The target is a putative pre-16S rRNA nuclease from Coriobacteriia, or possibly one domain of it: MRALALDIGEVRIGIAASDASGTIAVPVKVLPAAEVLGGARSFRYVLEDYEPDVLVCGRPKTLSGEDGPQAERVMAQARQIAEACGLPLEFEDERLSSQEAKRILREEGYNEKSMRGRVDMVAASLFLQTWLDAQRG

The starting binder is an 81-residue minibinder: DEEDEDFDFDEEDLENDGSFRELARHITRRYIENLRFLLRKFRRNPRRYSRRRRYELLRALPRFFRAQLRKAWRRYRRRQQ

Co-folded model of the target and the binder:
């Protein structure tokens, strides 16, 4: 079972994908949110390339576990994308994924400027990995 | 490594112009980058990743990138028709 993860932001959406066996999550790319929401060719190519069976979207939460301030928008946009793709939709808690993604990129030598185009896809891969690990249980 | 900016380019930026070899090099670089990330995750979180789990992940990563290479080859062949 192949999964595609979306880290939905206001401006950008980070994309990650799983391998065919659902074992490992890999960052793919970052696309403008308007292109993903509008079903642009750039996003349709991702769907063709990765052939997902399920979408996994990050659910914004505070550190205490409550829904974050953008949760309603993100969940509505996630449903819009899933309906357009004809794919089932699941949510994964994304707490700390962005912070961990930034730490990983800093350790690899990215500065704030070079990190900006990558952090969202790495964050998506981190919560996708958590989702995949839970499927093994 | 100052070539990190070159790794920012997605597959579209490499524009194959029908050249499978350039796309294959890009996919290989992505594989190496992700292998480094995975090994770093193991070092940072040794209790989270058992020996068995590390082996499973290390085996899965090349399968992912081999599948991407096969898709690139199929797309390249379609463009040649």
């Amino acid at each position: 079972m192949r999964a595609l993860a979306l880290d939905i932001g206001e401006v950008r959406i980070g994309i990650a994908a799983s391998d065919a066996s659902g074992t490992i999550a890999v960052p793919v790319k970052v696309l403008p949110a308007a292109e993903v929401l509008g079903g642009a060719r750039s996003f349709r190519y991702v769907l063709e390339d990765y052939e997902p069976d399920v979408l996994v979207c990050g659910r914004p939460k505070t550190l205490s576990g409550e829904d974050g301030p953008q949760a309603e928008r993100v969940m509505a946009q996630a449903r819009q994308i899933a309906e357009a793709c004809g794919l089932p939709l699941e949510f994964e808690d994304e707490r700390l994924s962005s912070q961990e993604a930034k730490r990983i990129l800093r350790e690899e030598g990215y500065n704030e400027k070079s990190m900006r185009g990558r952090v969202d896809m790495v964050a998506a891969s981190l919560f996708l990995q958590t989702w995949l690990d839970a499927q093994r249980g | 490594d100052e070539e990190d900016e070159d790794f920012d380019f997605d597959e579209e930026d490499l524009e194959n112009d029908g050249s499978f070899r350039e796309l294959a090099r890009h996919i290989t670089r992505r594989y190496i980058e992700n292998l480094r990330f995975l090994l770093r995750k193991f070092r940072r979180n040794p209790r989270r990743y058992s020996r068995r789990r590390r082996y499973e992940l290390l085996r899965a990563l090349p399968r992912f990138f081999r599948a991407q290479l096969r898709k690139a080859w199929r797309r390249y062949r379609r463009r040649q028709q």

The site spans the target's strands and loop from Ala17 to Lys29, a helix carrying Asp49 and Tyr50, and helices bearing Ile104, Glu107, Leu126 and Asp133. The binder meets it mainly with its second and third helices. All structures and effects here are computed predictions, with no binding measured.

## Arg53His

What happens when histidine replaces the binder's Arg53, which forms a salt bridge with target Asp133, hydrogen-bonds to the Thr23 backbone and lies against the like-charged Arg136?

Computed binding goes down, and no reliable pose emerges. Histidine, shorter and mostly neutral, probably cannot reproduce arginine's links.

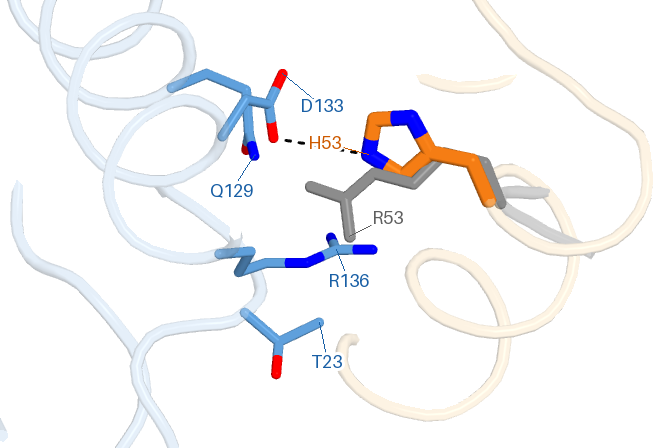
Arg53His near target Thr23, Asp133 and Arg136, with the old side chain gray, the new one orange and target residues blue. Throughout, dashed lines are the polar contacts of just the one model drawn; only those that persist from model to model count as bonds in the text.

## Phe37Lys

In the binder's second helix, Phe37 rests on target Ile104 and Glu108. How does lysine fare there?

It is predicted to be very damaging, leaving the binder's placement uncertain. Any attraction to Glu108 apparently fails to repay the loss of a nonpolar ring against Ile104.

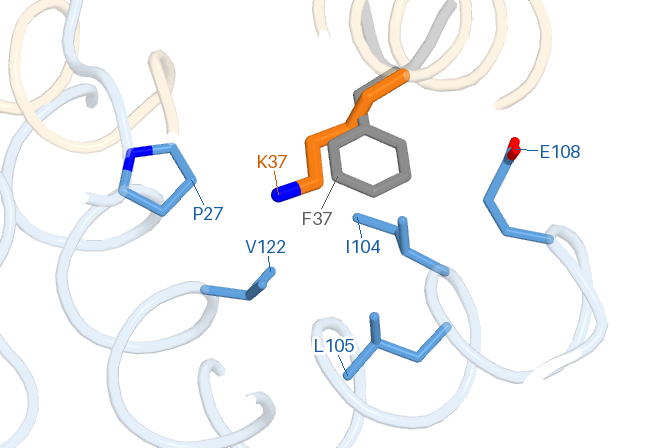
Phe37Lys, overlaid on the earlier pose, near target Ile104, Glu108 and Val122.

## Phe20Leu and Arg40Ala

The binder's Phe20 has no lasting target contact, while Arg40 forms salt bridges with target Glu107 and Glu108. What follows from substituting leucine and alanine, respectively?

This design is less likely to bind, by the model, and has no dependable pose. Losing the salt bridges is a plausible cause, though Phe20Leu could also disturb the binder's fold.

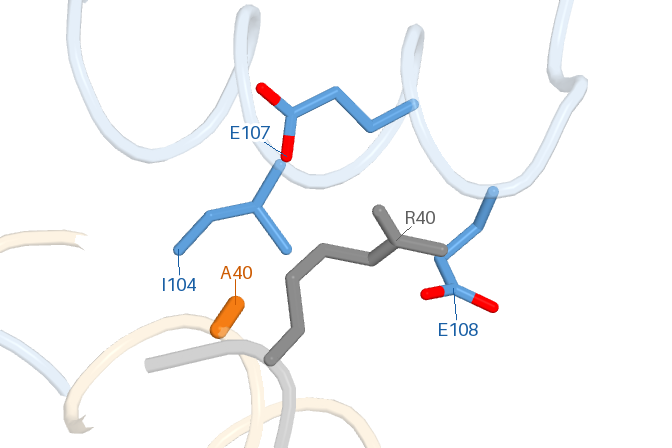
Arg40Ala, overlaid on the earlier pose, near target Ile104, Glu107 and Glu108.

## Glu11Phe

Glu11, in the binder's first helix, makes no consistent contact with the target. What does phenylalanine do here?

The substitution is predicted to be harmful. The ring finds no steady partner either, so contacts do not explain the decline.

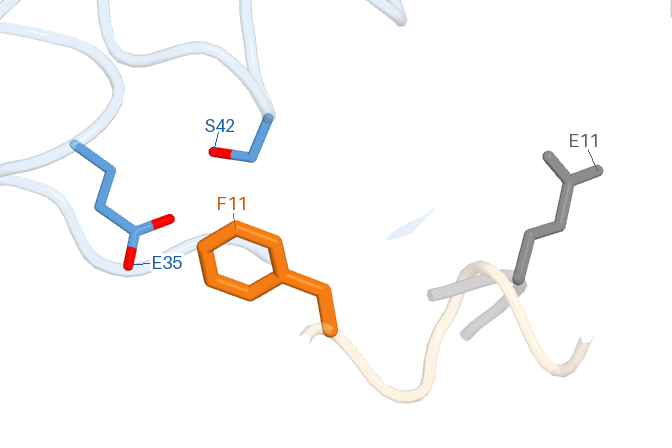
Glu11Phe, with the old binder overlaid on the new pose, near target Glu35 and Ser42.

## Glu12Trp

And tryptophan in place of the binder's Glu12, which also lacks a steady contact?

It is predicted to be tolerated, with no real gain, so the starting design remains the running best. Trp12 does not engage the target, although binder Asp10 now touches target Lys29 and binder Arg44 pairs with target Glu100.

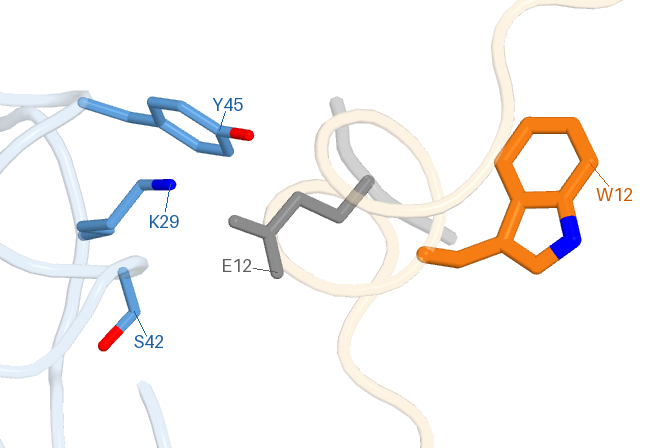
Glu12Trp near target Lys29, Ser42 and Tyr45.

## Asp10Tyr

Asp10 sits in a binder loop without a regular target partner. How does the design respond to tyrosine?

Computed binding drops sharply, and the model cannot place the binder with confidence. No lost contact accounts for this; an effect on the binder's own shape is one possibility.

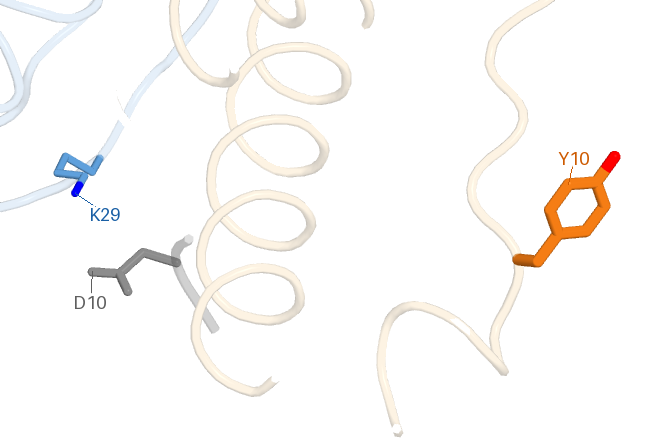
Asp10Tyr, overlaid on the earlier pose, near target Lys29.

## Arg53Glu

What about reversing the charge of the binder's Arg53, which sits between target Asp133 and Arg136?

The reversal is expected to reduce affinity and yields no trustworthy pose. Glutamate might suit Arg136 but would repel Asp133. Together with the histidine result, this suggests that a long, positive side chain fits best.

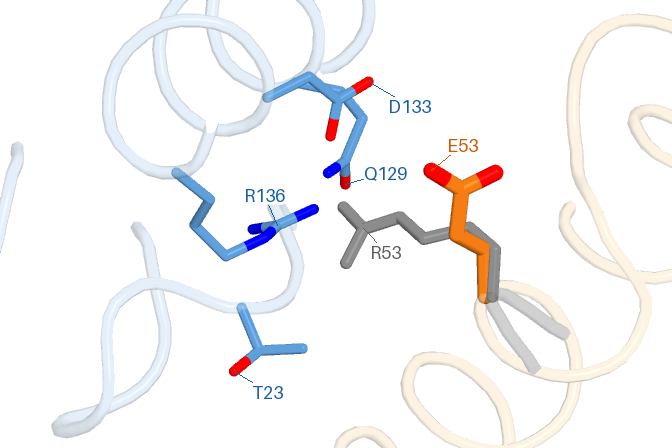
Arg53Glu near target Thr23, Asp133 and Arg136.

## Ala60His

Ala60, in the binder's third helix, nestles against target Thr23 and Ile24. What is the effect of histidine?

The model makes this design less likely to bind and leaves its position unresolved. A ring probably crowds the target's loop where a methyl group fits.

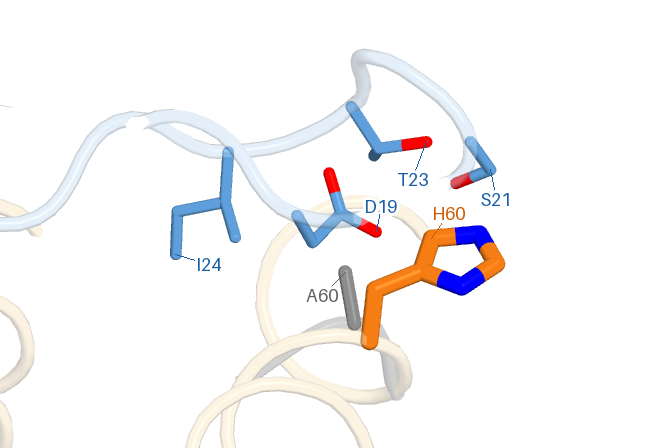
Ala60His, overlaid on the earlier pose, near target Asp19, Thr23 and Ile24.

## Arg44Ala and Glu56Arg

The binder's Arg44 lies against target Glu107 in a salt bridge, close to the positive Arg103, and its Glu56 pairs with target Arg136. What if they become alanine and arginine?

The pair is predicted to be severely damaging, with no settled pose. Alanine gives up reach, and Arg56 would face a like charge. Either could be responsible.

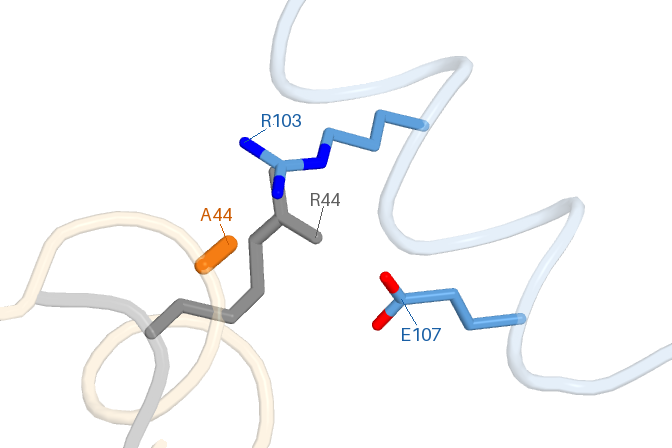
Arg44Ala near target Arg103 and Glu107.

## Asp10Glu and Arg63Glu

The binder's Asp10 has no steady partner, whereas Arg63 forms a salt bridge with target Asp19 and a hydrogen bond with Ser21. How does glutamate at both positions compare?

The substitutions are predicted to be harmless but no improvement, and they are not kept. The pose shifts, and neither glutamate holds a target contact. Arg63's links therefore seem dispensable, at least in this combination.

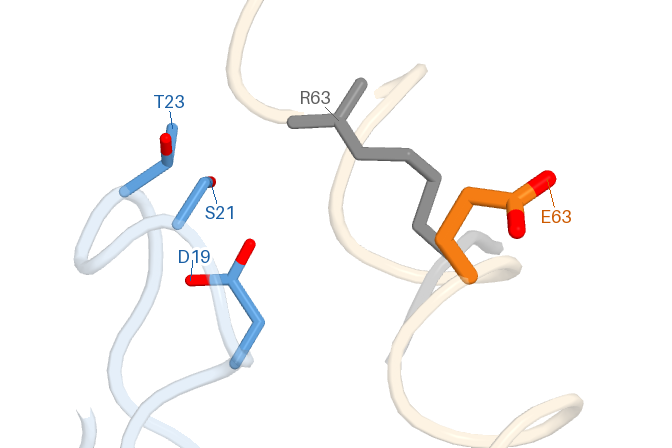
Arg63Glu near target Asp19, Ser21 and Thr23.

## Phe37Tyr and Leu57Ser

What comes of tyrosine at binder Phe37, against target Ile104 and Glu108, together with serine at binder Leu57, against target Thr23 and Ile24?

Computed binding falls steeply, and the docking becomes uncertain. Both substitutions bring a hydroxyl into largely nonpolar contacts, and serine also removes bulk. Their shares of the loss cannot be separated.

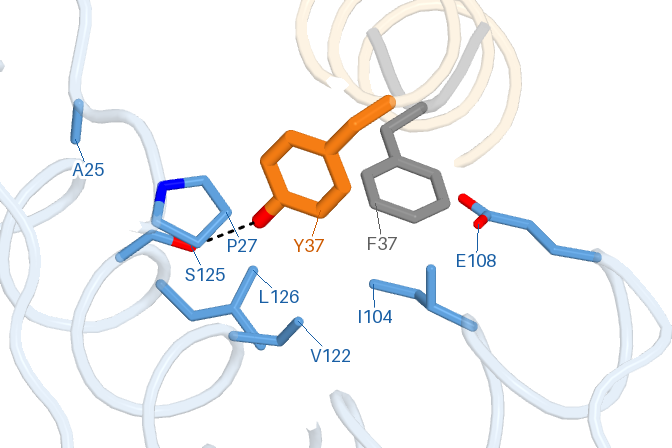
Phe37Tyr near target Pro27, Ile104, Glu108 and Leu126.

## Phe64Gln

The binder's Phe64 covers target Ala17, Ser18, Asp19, Val26 and Tyr50. How does glutamine do in its place?

It is expected to reduce affinity greatly, and no convincing pose remains. A flexible, polar amide is probably a poor replacement for a flat ring across this broad patch.

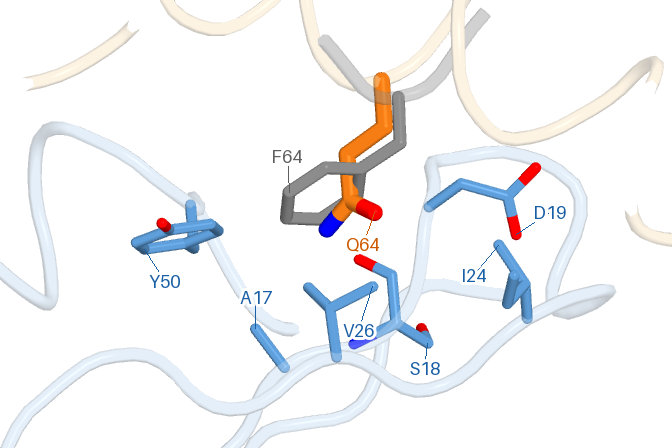
Phe64Gln near target Ala17, Asp19, Val26 and Tyr50.

## Ala60Val

What does valine do at binder Ala60, beside target Thr23 and Ile24?

The design is far less likely to bind, by the model, and lacks a clear placement. Since histidine also fares poorly, space looks tight here. Valine's branched side chain may also strain the helix.

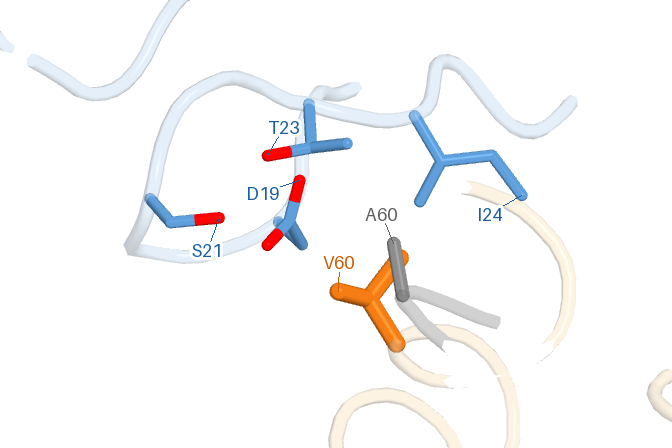
Ala60Val near target Asp19, Thr23 and Ile24.

## Arg44Leu and Lys71Arg

Binder Arg44 pairs with target Glu107 near Arg103, while binder Lys71 touches target Asp49 and forms a salt bridge with Glu51. What do leucine at 44 and arginine at 71 bring?

The combination is predicted to be advantageous and becomes the running best. Leu44 still rests on Glu107, with no charge to oppose Arg103. Arg71 gives up the Glu51 bridge and nears target Arg2, but stays against Asp49 and hydrogen-bonds to its backbone. Elsewhere, binder Arg30 loses its hydrogen bond to the target's Val28 backbone. Reduced repulsion at 44 or the new bond at 71 may explain the gain, but neither substitution is tested alone.

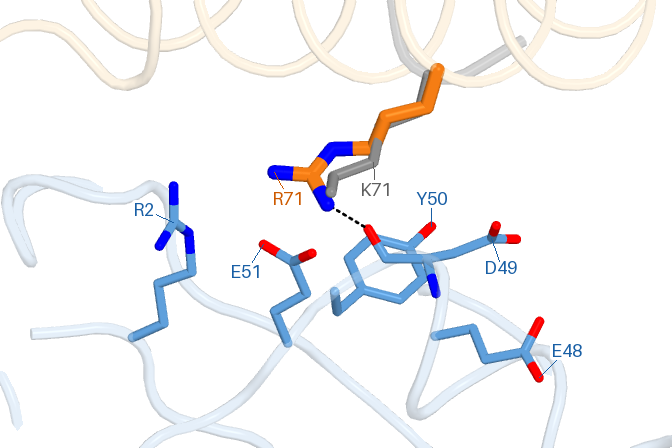
Lys71Arg near target Arg2, Asp49 and Glu51.

## Asn34Phe and Leu44Ala

In the new running best, binder Asn34 only grazes target Val26 and Pro27, and Leu44 leans on target Glu107. What if they become phenylalanine and alanine?

This is predicted to be very harmful, with no firm pose. The ring may be too large for the gap, or alanine too short to reach the target. Both designs with Ala44 fare badly, but each carries another substitution.

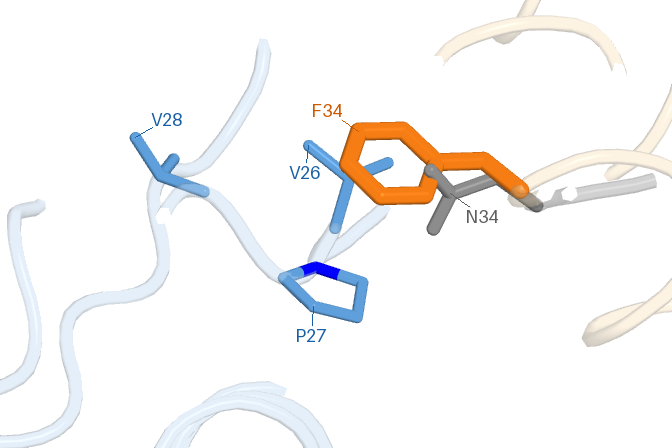
Asn34Phe near target Val26, Pro27 and Val28.

## Lys41Phe

The binder's Lys41 lies against target Leu126. How does phenylalanine compare?

It is expected to enhance affinity greatly and joins the running best. Phe41 contacts both Leu126 and Ile104 of the target. Nearby, binder Phe37 now reaches Leu126, binder Arg40 settles against target Glu108, and binder Tyr49 hydrogen-bonds to target Asp133. An aromatic ring likely suits this nonpolar patch better than a charged side chain.

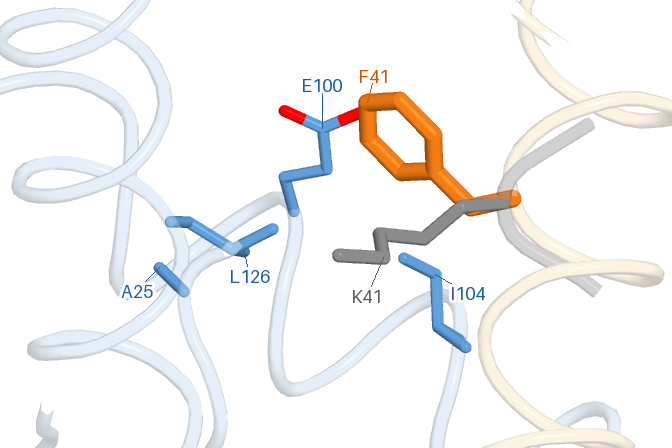
Lys41Phe near target Ala25, Ile104 and Leu126.

## The resulting design

The best design overall carries Lys41Phe, Arg44Leu and Lys71Arg: DEEDEDFDFDEEDLENDGSFRELARHITRRYIENLRFLLRFFRLNPRRYSRRRRYELLRALPRFFRAQLRRAWRRYRRRQQ

Its interface is confidently modelled, and it is predicted to bind far better than the start.

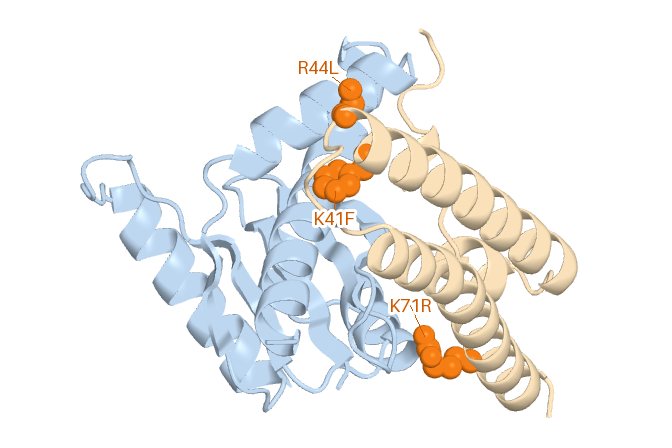
The final complex, with the target pale blue, the binder pale orange and side chains that differ from the start as orange spheres.

## What this target wants

The predictions favor two nonpolar anchors. Binder Phe37 and Phe41 cover the target's Ile104 and Leu126, with Leu44 alongside. Binder Phe64 spans target Ala17, Val26 and Tyr50, while Leu57 and a small Ala60 fit against Thr23 and Ile24.

Around these, the model favors binder Arg53 facing target Asp133. With less certainty, since they change only in pairs, it also supports binder Arg40 by target Glu107, Glu56 by Arg136, and Arg71 by Asp49.

The predictions argue against lysine at binder position 37, glutamine at 64 and added bulk at 60. Aromatic rings at 10 to 12 bring no predicted benefit, whereas one placed against the target's nonpolar patch, at 41, brings a large one.